Binding this bacterial GNAT family N-acetyltransferase means covering a surface where oily and aromatic side chains sit among charged ones. Burying the former is generally favorable, while taking water away from a charge costs energy unless a partner compensates. Here, an 85-residue minibinder meets that surface with two helices.

Target: MIRIKAVDAQNIFDVCKLTTNQNGVGTTMEEYLCCNAISIAEAKYYPEMHPNAIYNNNVPIGFFMYQRAEGQADTAAICRFMIDYRFQHKGLGKKAFAYVLRGLKIQGVKKVIIMINDANKIAKKLCLSFGFQFTGKIENGEYYYELEL

Starting binder: NSGEAHLKRLILADAEEFRDVLLDKAQKIAAKPGEATREELEKTLDNFNFIINYAKNAIKKVPKAKKVREQLKAIRKIVQKVYAQ

Co-folded model of the target and the binder:
């Protein structure tokens, strides 16, 4: 069963150990720049950033972070979403993404934005399968997609 | 550029926060050593090793991470002593 839980002192290191890279080869700082640790640090400085762990059957499998202004703004931007390589290719990514969207809707979010690099075909296919539509906005190589909830 | 400076600041903030979380854990273990299971101690030591390596990898771009790594190694000794008992 998929569960979503805010990152806290009890799960922070479990989340930081999650990776999309099976081999771990190339442990340069450039590879660590996009890791979950950096996203969690970003959230400490930007209170509108909400980092969350994704569990399946009490096992941490992924991470996502969304941006939503205080005061329960109608729009949320999903800025990070990943499933650890051990749990990929099993339909869990799509299932987890459905739970993410459902949770945002329950919180009162009316519209979700996601920014996708054009080279990220997997993320593009995923968001289109949920009915996201391209907004026509491209900024810094990122294609902006949106979904009414 | 400003993006690189921001990233370096985030890397250091991570290392310092992780050190503080692990220090708090180590202090609680030291205060009540009989309450921690061997599995909990092993996981705690594994978390120390992970963050020590994170700080080591950061030193080239963020030299201040060196001090954080040394602090983590010193704090880890507290948990290692409990585990050896």

All structures here are computed, so every effect on binding is a prediction rather than a measurement.

Would the binder's F18Y/N57Y mutant bind more weakly than the starting design, or more strongly?

Result: More weakly, by prediction. On helix 1, F18 nestles among the target's I12, F13, C16 and A37, while N57 on helix 2 touches target Y32. A hydroxyl may suit that oily pocket poorly, but the mutant has no reliable pose, and neither mutation is isolated.

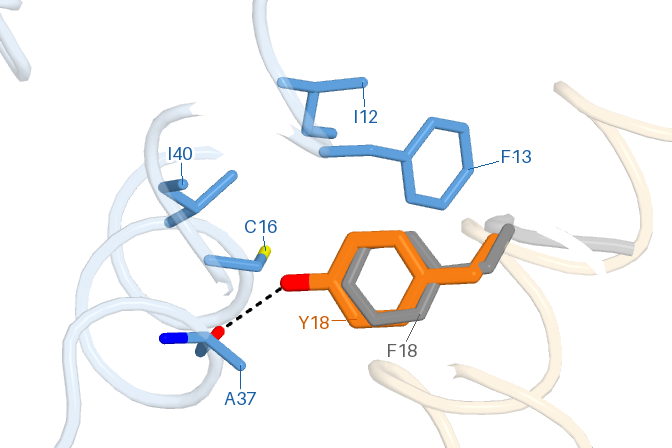
F18Y, with the old side chain gray, the new one orange, and target I12, F13, C16, A37 and I40 blue. These views use one predicted model apiece and draw its polar contacts as dashes; the text counts only contacts that most of the models share.

Before L7M/D46Y goes on an order sheet, does it hurt binding?

Result: Yes, predicted binding suffers badly. Binder L7 rests against target I38, and binder D46 forms a salt bridge with target K17. Tyrosine cannot supply that charge, though the mutant's placement is too uncertain to establish a cause.

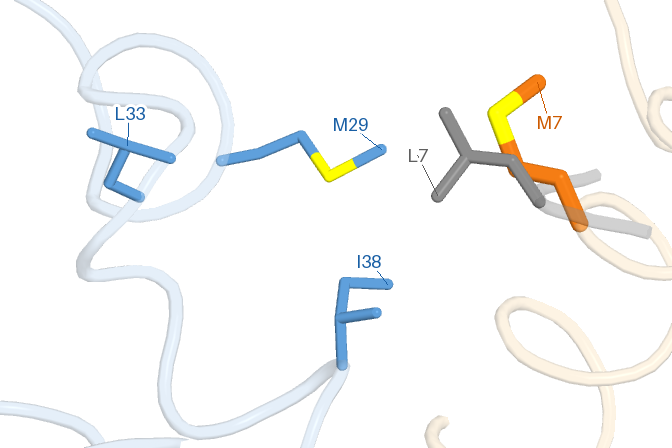
L7M with target M29, L33 and I38.

If the E17R/F50W mutant were made, would it lose grip on the target?

Result: Yes, its grip is expected to loosen. Binder E17 pairs with target K44, and binder F50 lies against target C16 and K17. Arginine could repel K44 and tryptophan could crowd its neighbors, but no trustworthy pose shows either.

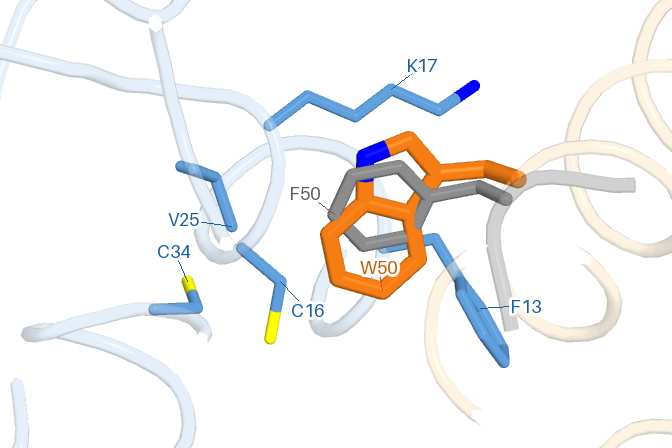
F50W with target F13, C16, K17, V25 and C34.

How does E17Y/F50Q bind compared with the starting design?

Result: It is predicted to bind more weakly. The binder gives up both its charge pairing with target K44 and its ring against target C16 and K17. Either loss might matter, and where the replacements settle is unclear.

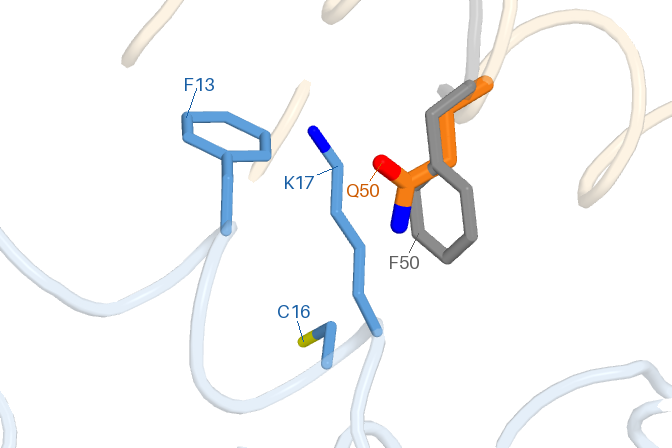
F50Q with target F13, C16 and K17.

How does binding shift, if at all, with D14A/E17I?

Result: Predicted binding shifts sharply upward, making this the best design so far. Binder D14 sat against the target's A37 and A41, and A14 keeps the A37 contact. Binder I17 trades a salt bridge for packing on target A41 and K44. Binder L10 gains target I38, while Y54 and K61 lose their packing. Removing two acids from a largely nonpolar patch plausibly makes it cheaper to bury, though the credit cannot be divided.

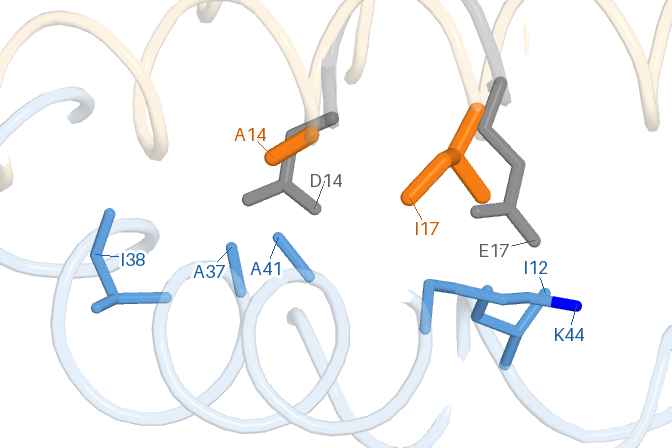
D14A and E17I with target I12, A37, I38, A41 and K44.

Would adding R9M/I17L make binding weaker or stronger?

Result: Stronger, the prediction says, and both mutations carry forward. Binder position 9 has no steady target contact before or after. L17 only grazes target I12, I40 and A41, where I17 packed against A41 and K44. These contacts do not explain the gain, although leucine generally favors a helix more than isoleucine does.

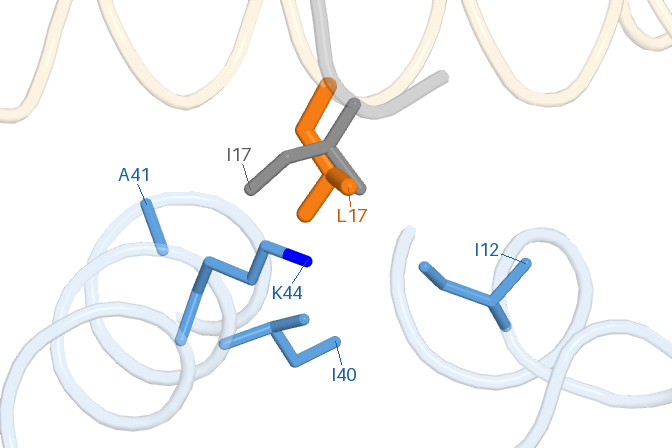
I17L with target I12, I40, A41 and K44.

Does I11W/K25E hurt binding relative to the best design so far?

Result: Yes, computed binding suffers. Binder position 11 meets target I38 with either side chain, and E25 brushes target A9 and F13, where K25 had no steady partner. The larger ring finds no additional partner, so it may simply be awkward bulk.

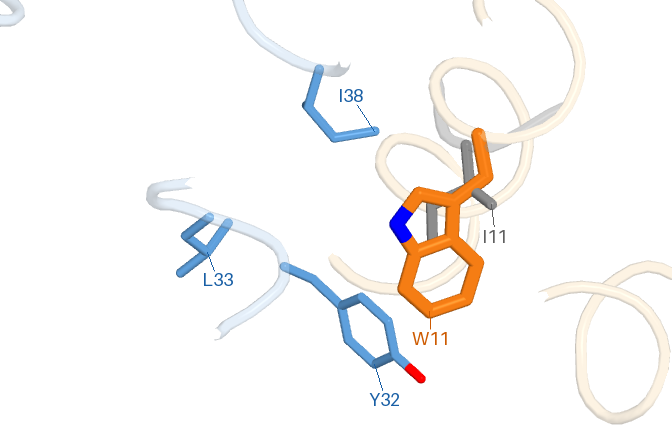
I11W with target Y32, L33 and I38.

Would the binder lose grip with H6R/L17I?

Result: No, its modeled grip stays about the same, and the pair is not kept. Binder R6 retains histidine's contact with target Y46 and adds a salt bridge to target E42, while I17 returns to target A41 and K44. The effects may cancel, or both may be small.

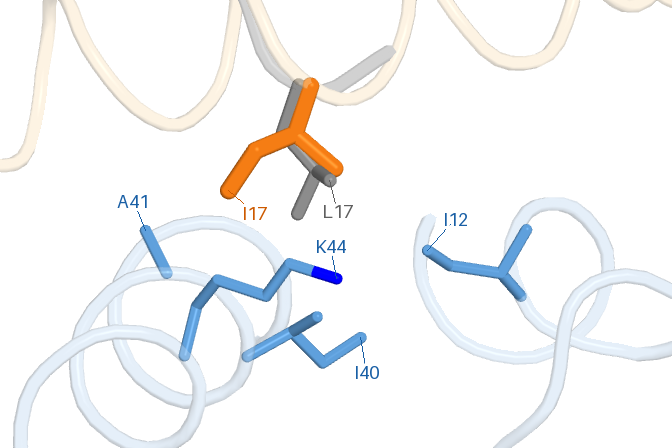
L17I with target I12, I40, A41 and K44.

How does A14F/Y54I compare with the best design so far?

Result: It is predicted to bind far more weakly. Binder F14 reaches target L33 as well as A37. I54 also settles on L33, replacing tyrosine's light touches on target Y32, A37 and I38. Meanwhile, binder F18 loses target A37, suggesting that the new ring disturbs its neighbor's fit.

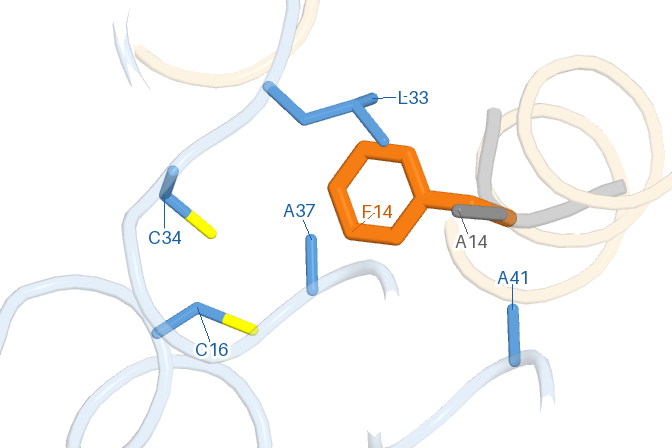
A14F with target C16, L33, C34, A37 and A41.

Does binding shift either way with N57L?

Result: Predicted binding hardly shifts, so N57 stays. Both side chains lie against target Y32. New contacts elsewhere, from binder L7 to target M29 and I38 and from binder F18 to target I40, bring no evident benefit.

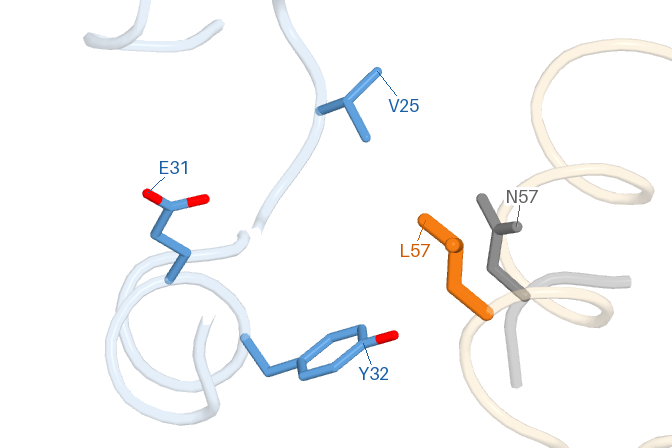
N57L with target V25, E31 and Y32.

Would L10R/D46E weaken binding or strengthen it?

Result: It is expected to weaken it greatly. Binder R10 keeps leucine's contacts with target I38 and E42 and forms a salt bridge with E42, but it also approaches the positive target R80. Binder E46 turns a faint contact with target K17 into a salt bridge. Repulsion and the cost of burying arginine may outweigh these pairings.

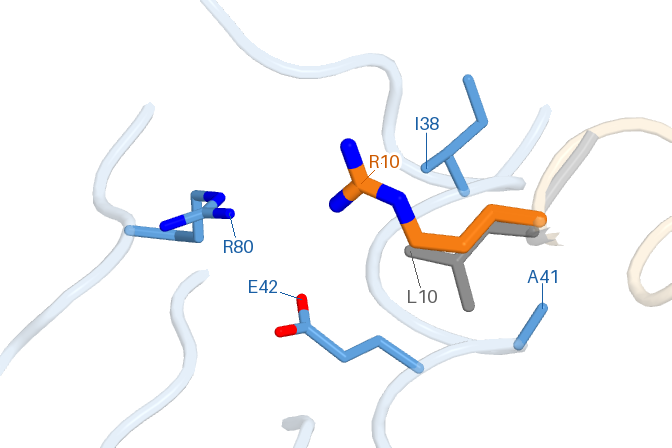
L10R with target I38, A41, E42 and R80.

Before ordering I11W/A58Y, should we expect it to hurt binding?

Result: Yes, binding suffers in the prediction. Binder W11 keeps isoleucine's contact with target I38. Y58 skims target E30, where alanine had no steady contact, and binder N57 loses target Y32. Both mutants containing I11W fare worse, which casts suspicion on tryptophan without isolating it.

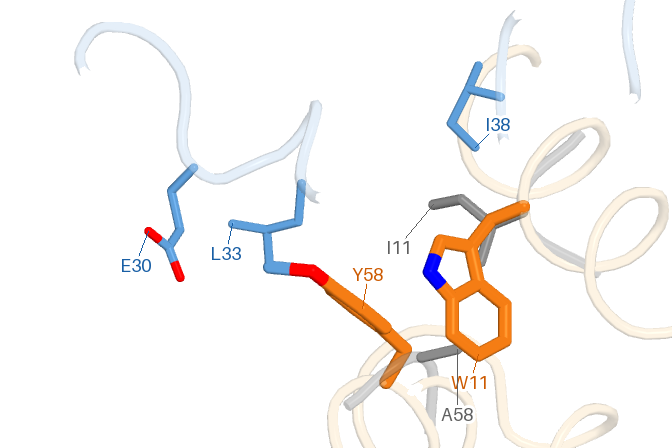
I11W and A58Y with target E30, L33 and I38.

If N57M were made, would the binder's grip loosen?

Result: No, its predicted grip is essentially unchanged, and the mutation is left behind. Methionine leans on target Y32 as asparagine does, so this contact seems indifferent to polarity.

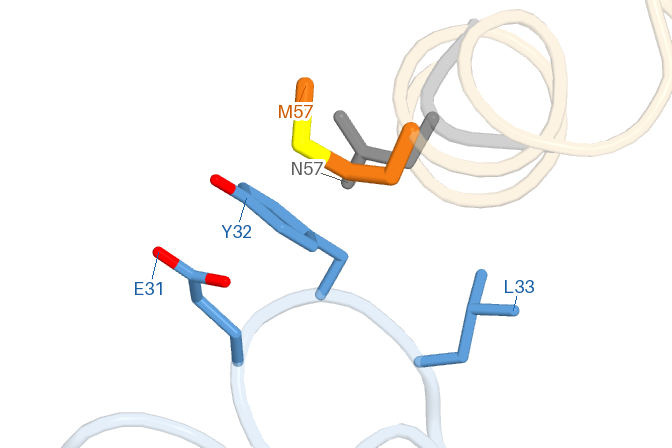
N57M with target E31, Y32 and L33.

How does the I51A mutant bind compared with the best design so far?

Result: It is predicted to bind far more tightly and becomes the best design so far. Binder I51 pressed against target F13, which A51 scarcely reaches. However, binder F50 now packs against F13, and binder V21 gains target A9. The smaller side chain probably lets both helices settle more snugly around the target's ring.

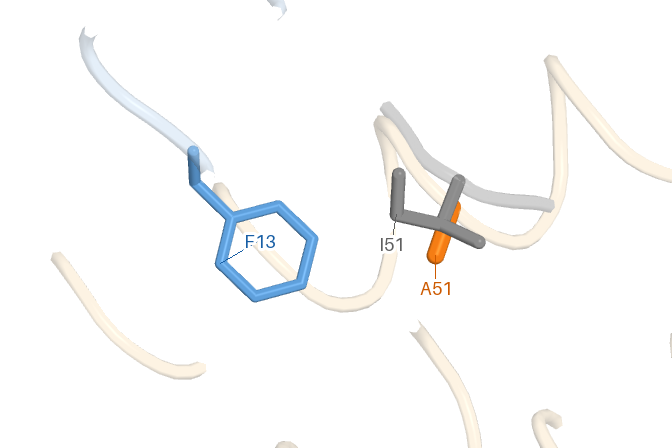
I51A with target F13.

Which way, if any, does binding move with F18W?

Result: Computed binding moves steeply downward. Binder W18 touches the same target residues as F18: I12, F13, C16 and A37. The contacts alone do not explain the drop, but a pocket that fits phenylalanine may be too tight for tryptophan.

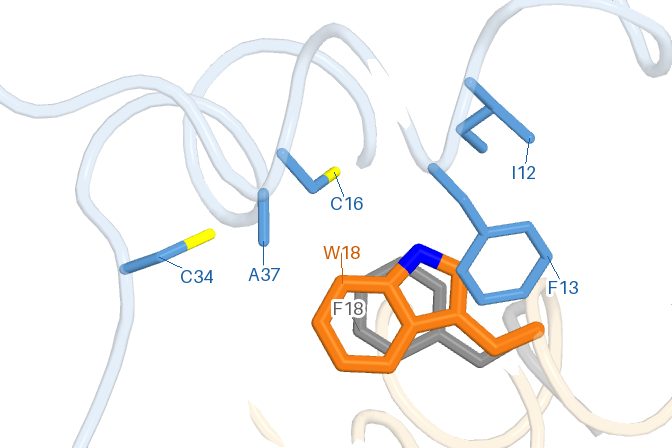
F18W with target I12, F13, C16, C34 and A37.

Would the N53F mutant bind more weakly or more strongly?

Result: Probably neither, as the predictions are roughly equal, and N53 stays. Binder N53 has no steady partner, whereas F53 reaches target V25. That contact may be too peripheral to matter.

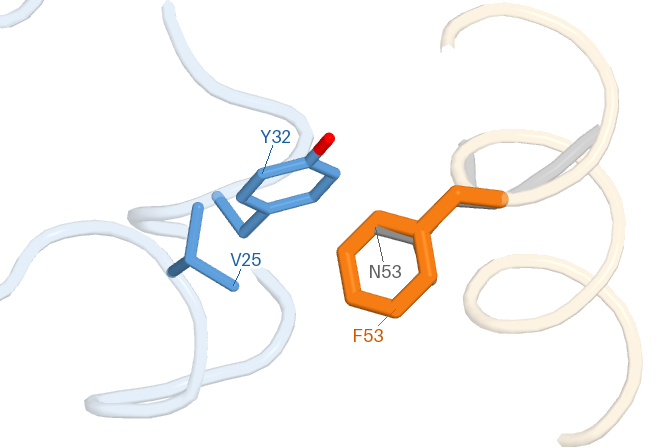
N53F with target V25 and Y32.

Does N57I cost the binder any affinity?

Result: No, it is predicted to be essentially neutral and is not kept. In the best design so far, N57 lightly touches target Y32 and L33, while I57 packs against L33. As with leucine and methionine, an oilier side chain here offers no clear advantage.

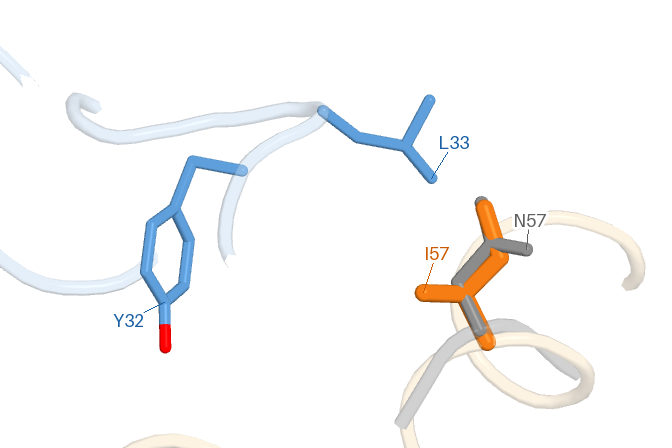
N57I with target Y32 and L33.

Would an L22Y mutant lose its hold on the target?

Result: Yes, its modeled hold loosens greatly. Binder position 22 still meets target F13, and L7 gains target I38, but binder L10, I11 and F18 lose target A41, L33 and I12, respectively. The larger, more polar tyrosine may lever helix 1 out of place.

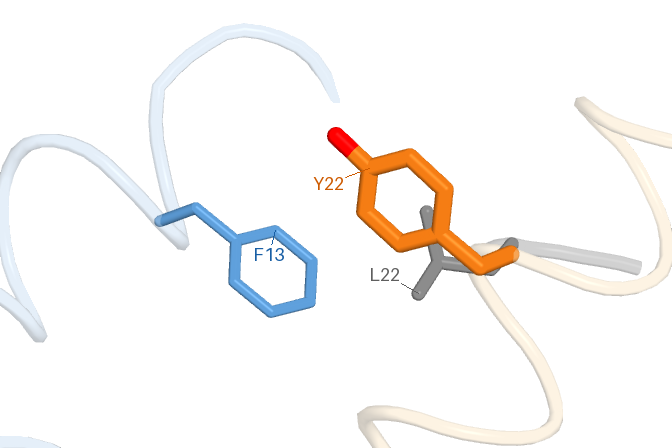
L22Y with target F13.

How does L7V/F18W bind next to the best design so far?

Result: It binds far more weakly in the prediction. Binder L7 grazed target I38, whereas V7 meets target Y32. Binder I11 and K61 also gain Y32, and I11 loses target L33. W18 keeps phenylalanine's partners, but since F18W alone causes a large drop, it could account for this one.

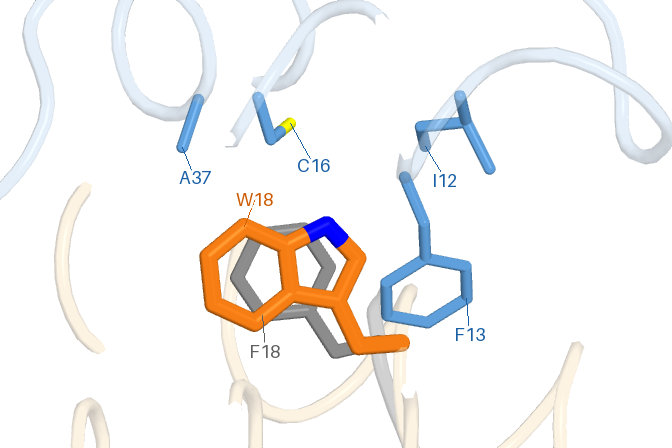
F18W with target I12, F13, C16 and A37.

The best design overall carries R9M, D14A, E17L and I51A, and is predicted to bind far better than the start.

Final binder: NSGEAHLKMLILAAAELFRDVLLDKAQKIAAKPGEATREELEKTLDNFNFAINYAKNAIKKVPKAKKVREQLKAIRKIVQKVYAQ

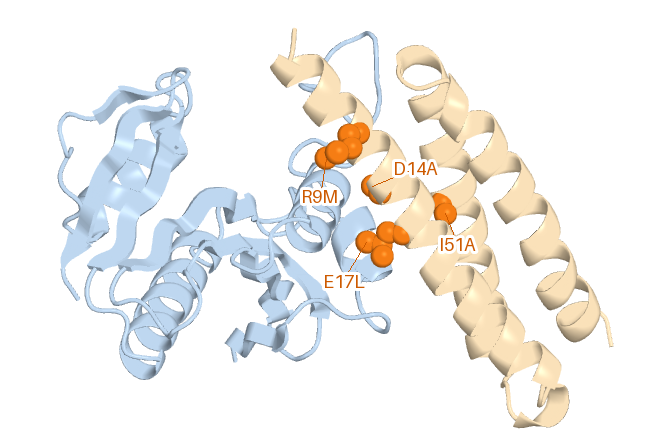
The final complex, with the target pale blue, the binder pale orange, and side chains that differ from the start as orange spheres.

The predictions favor a closely fitted, nonpolar face on the binder's helix 1. F18 fills the pocket formed by target I12, F13, C16 and A37, while V21 and L22 flank target F13, and L10 and I11 cover target I38. Alanine at binder position 14 and an aliphatic residue at 17 are together preferred to two acids. On helix 2, a small residue at 51 appears to let F50 reach target F13, whereas the oily replacements tried at 53 and 57 change little.

Around this core, the favored design meets charges with polar partners: binder K43 pairs with target D14, binder K61 pairs with target E31, and binder N47 hydrogen-bonds to target K17. The predictions argue most directly against tryptophan at binder position 18 and tyrosine at 22. Paired mutations also suggest avoiding large rings at 11 and 14, and a positive charge at 10, close to target R80.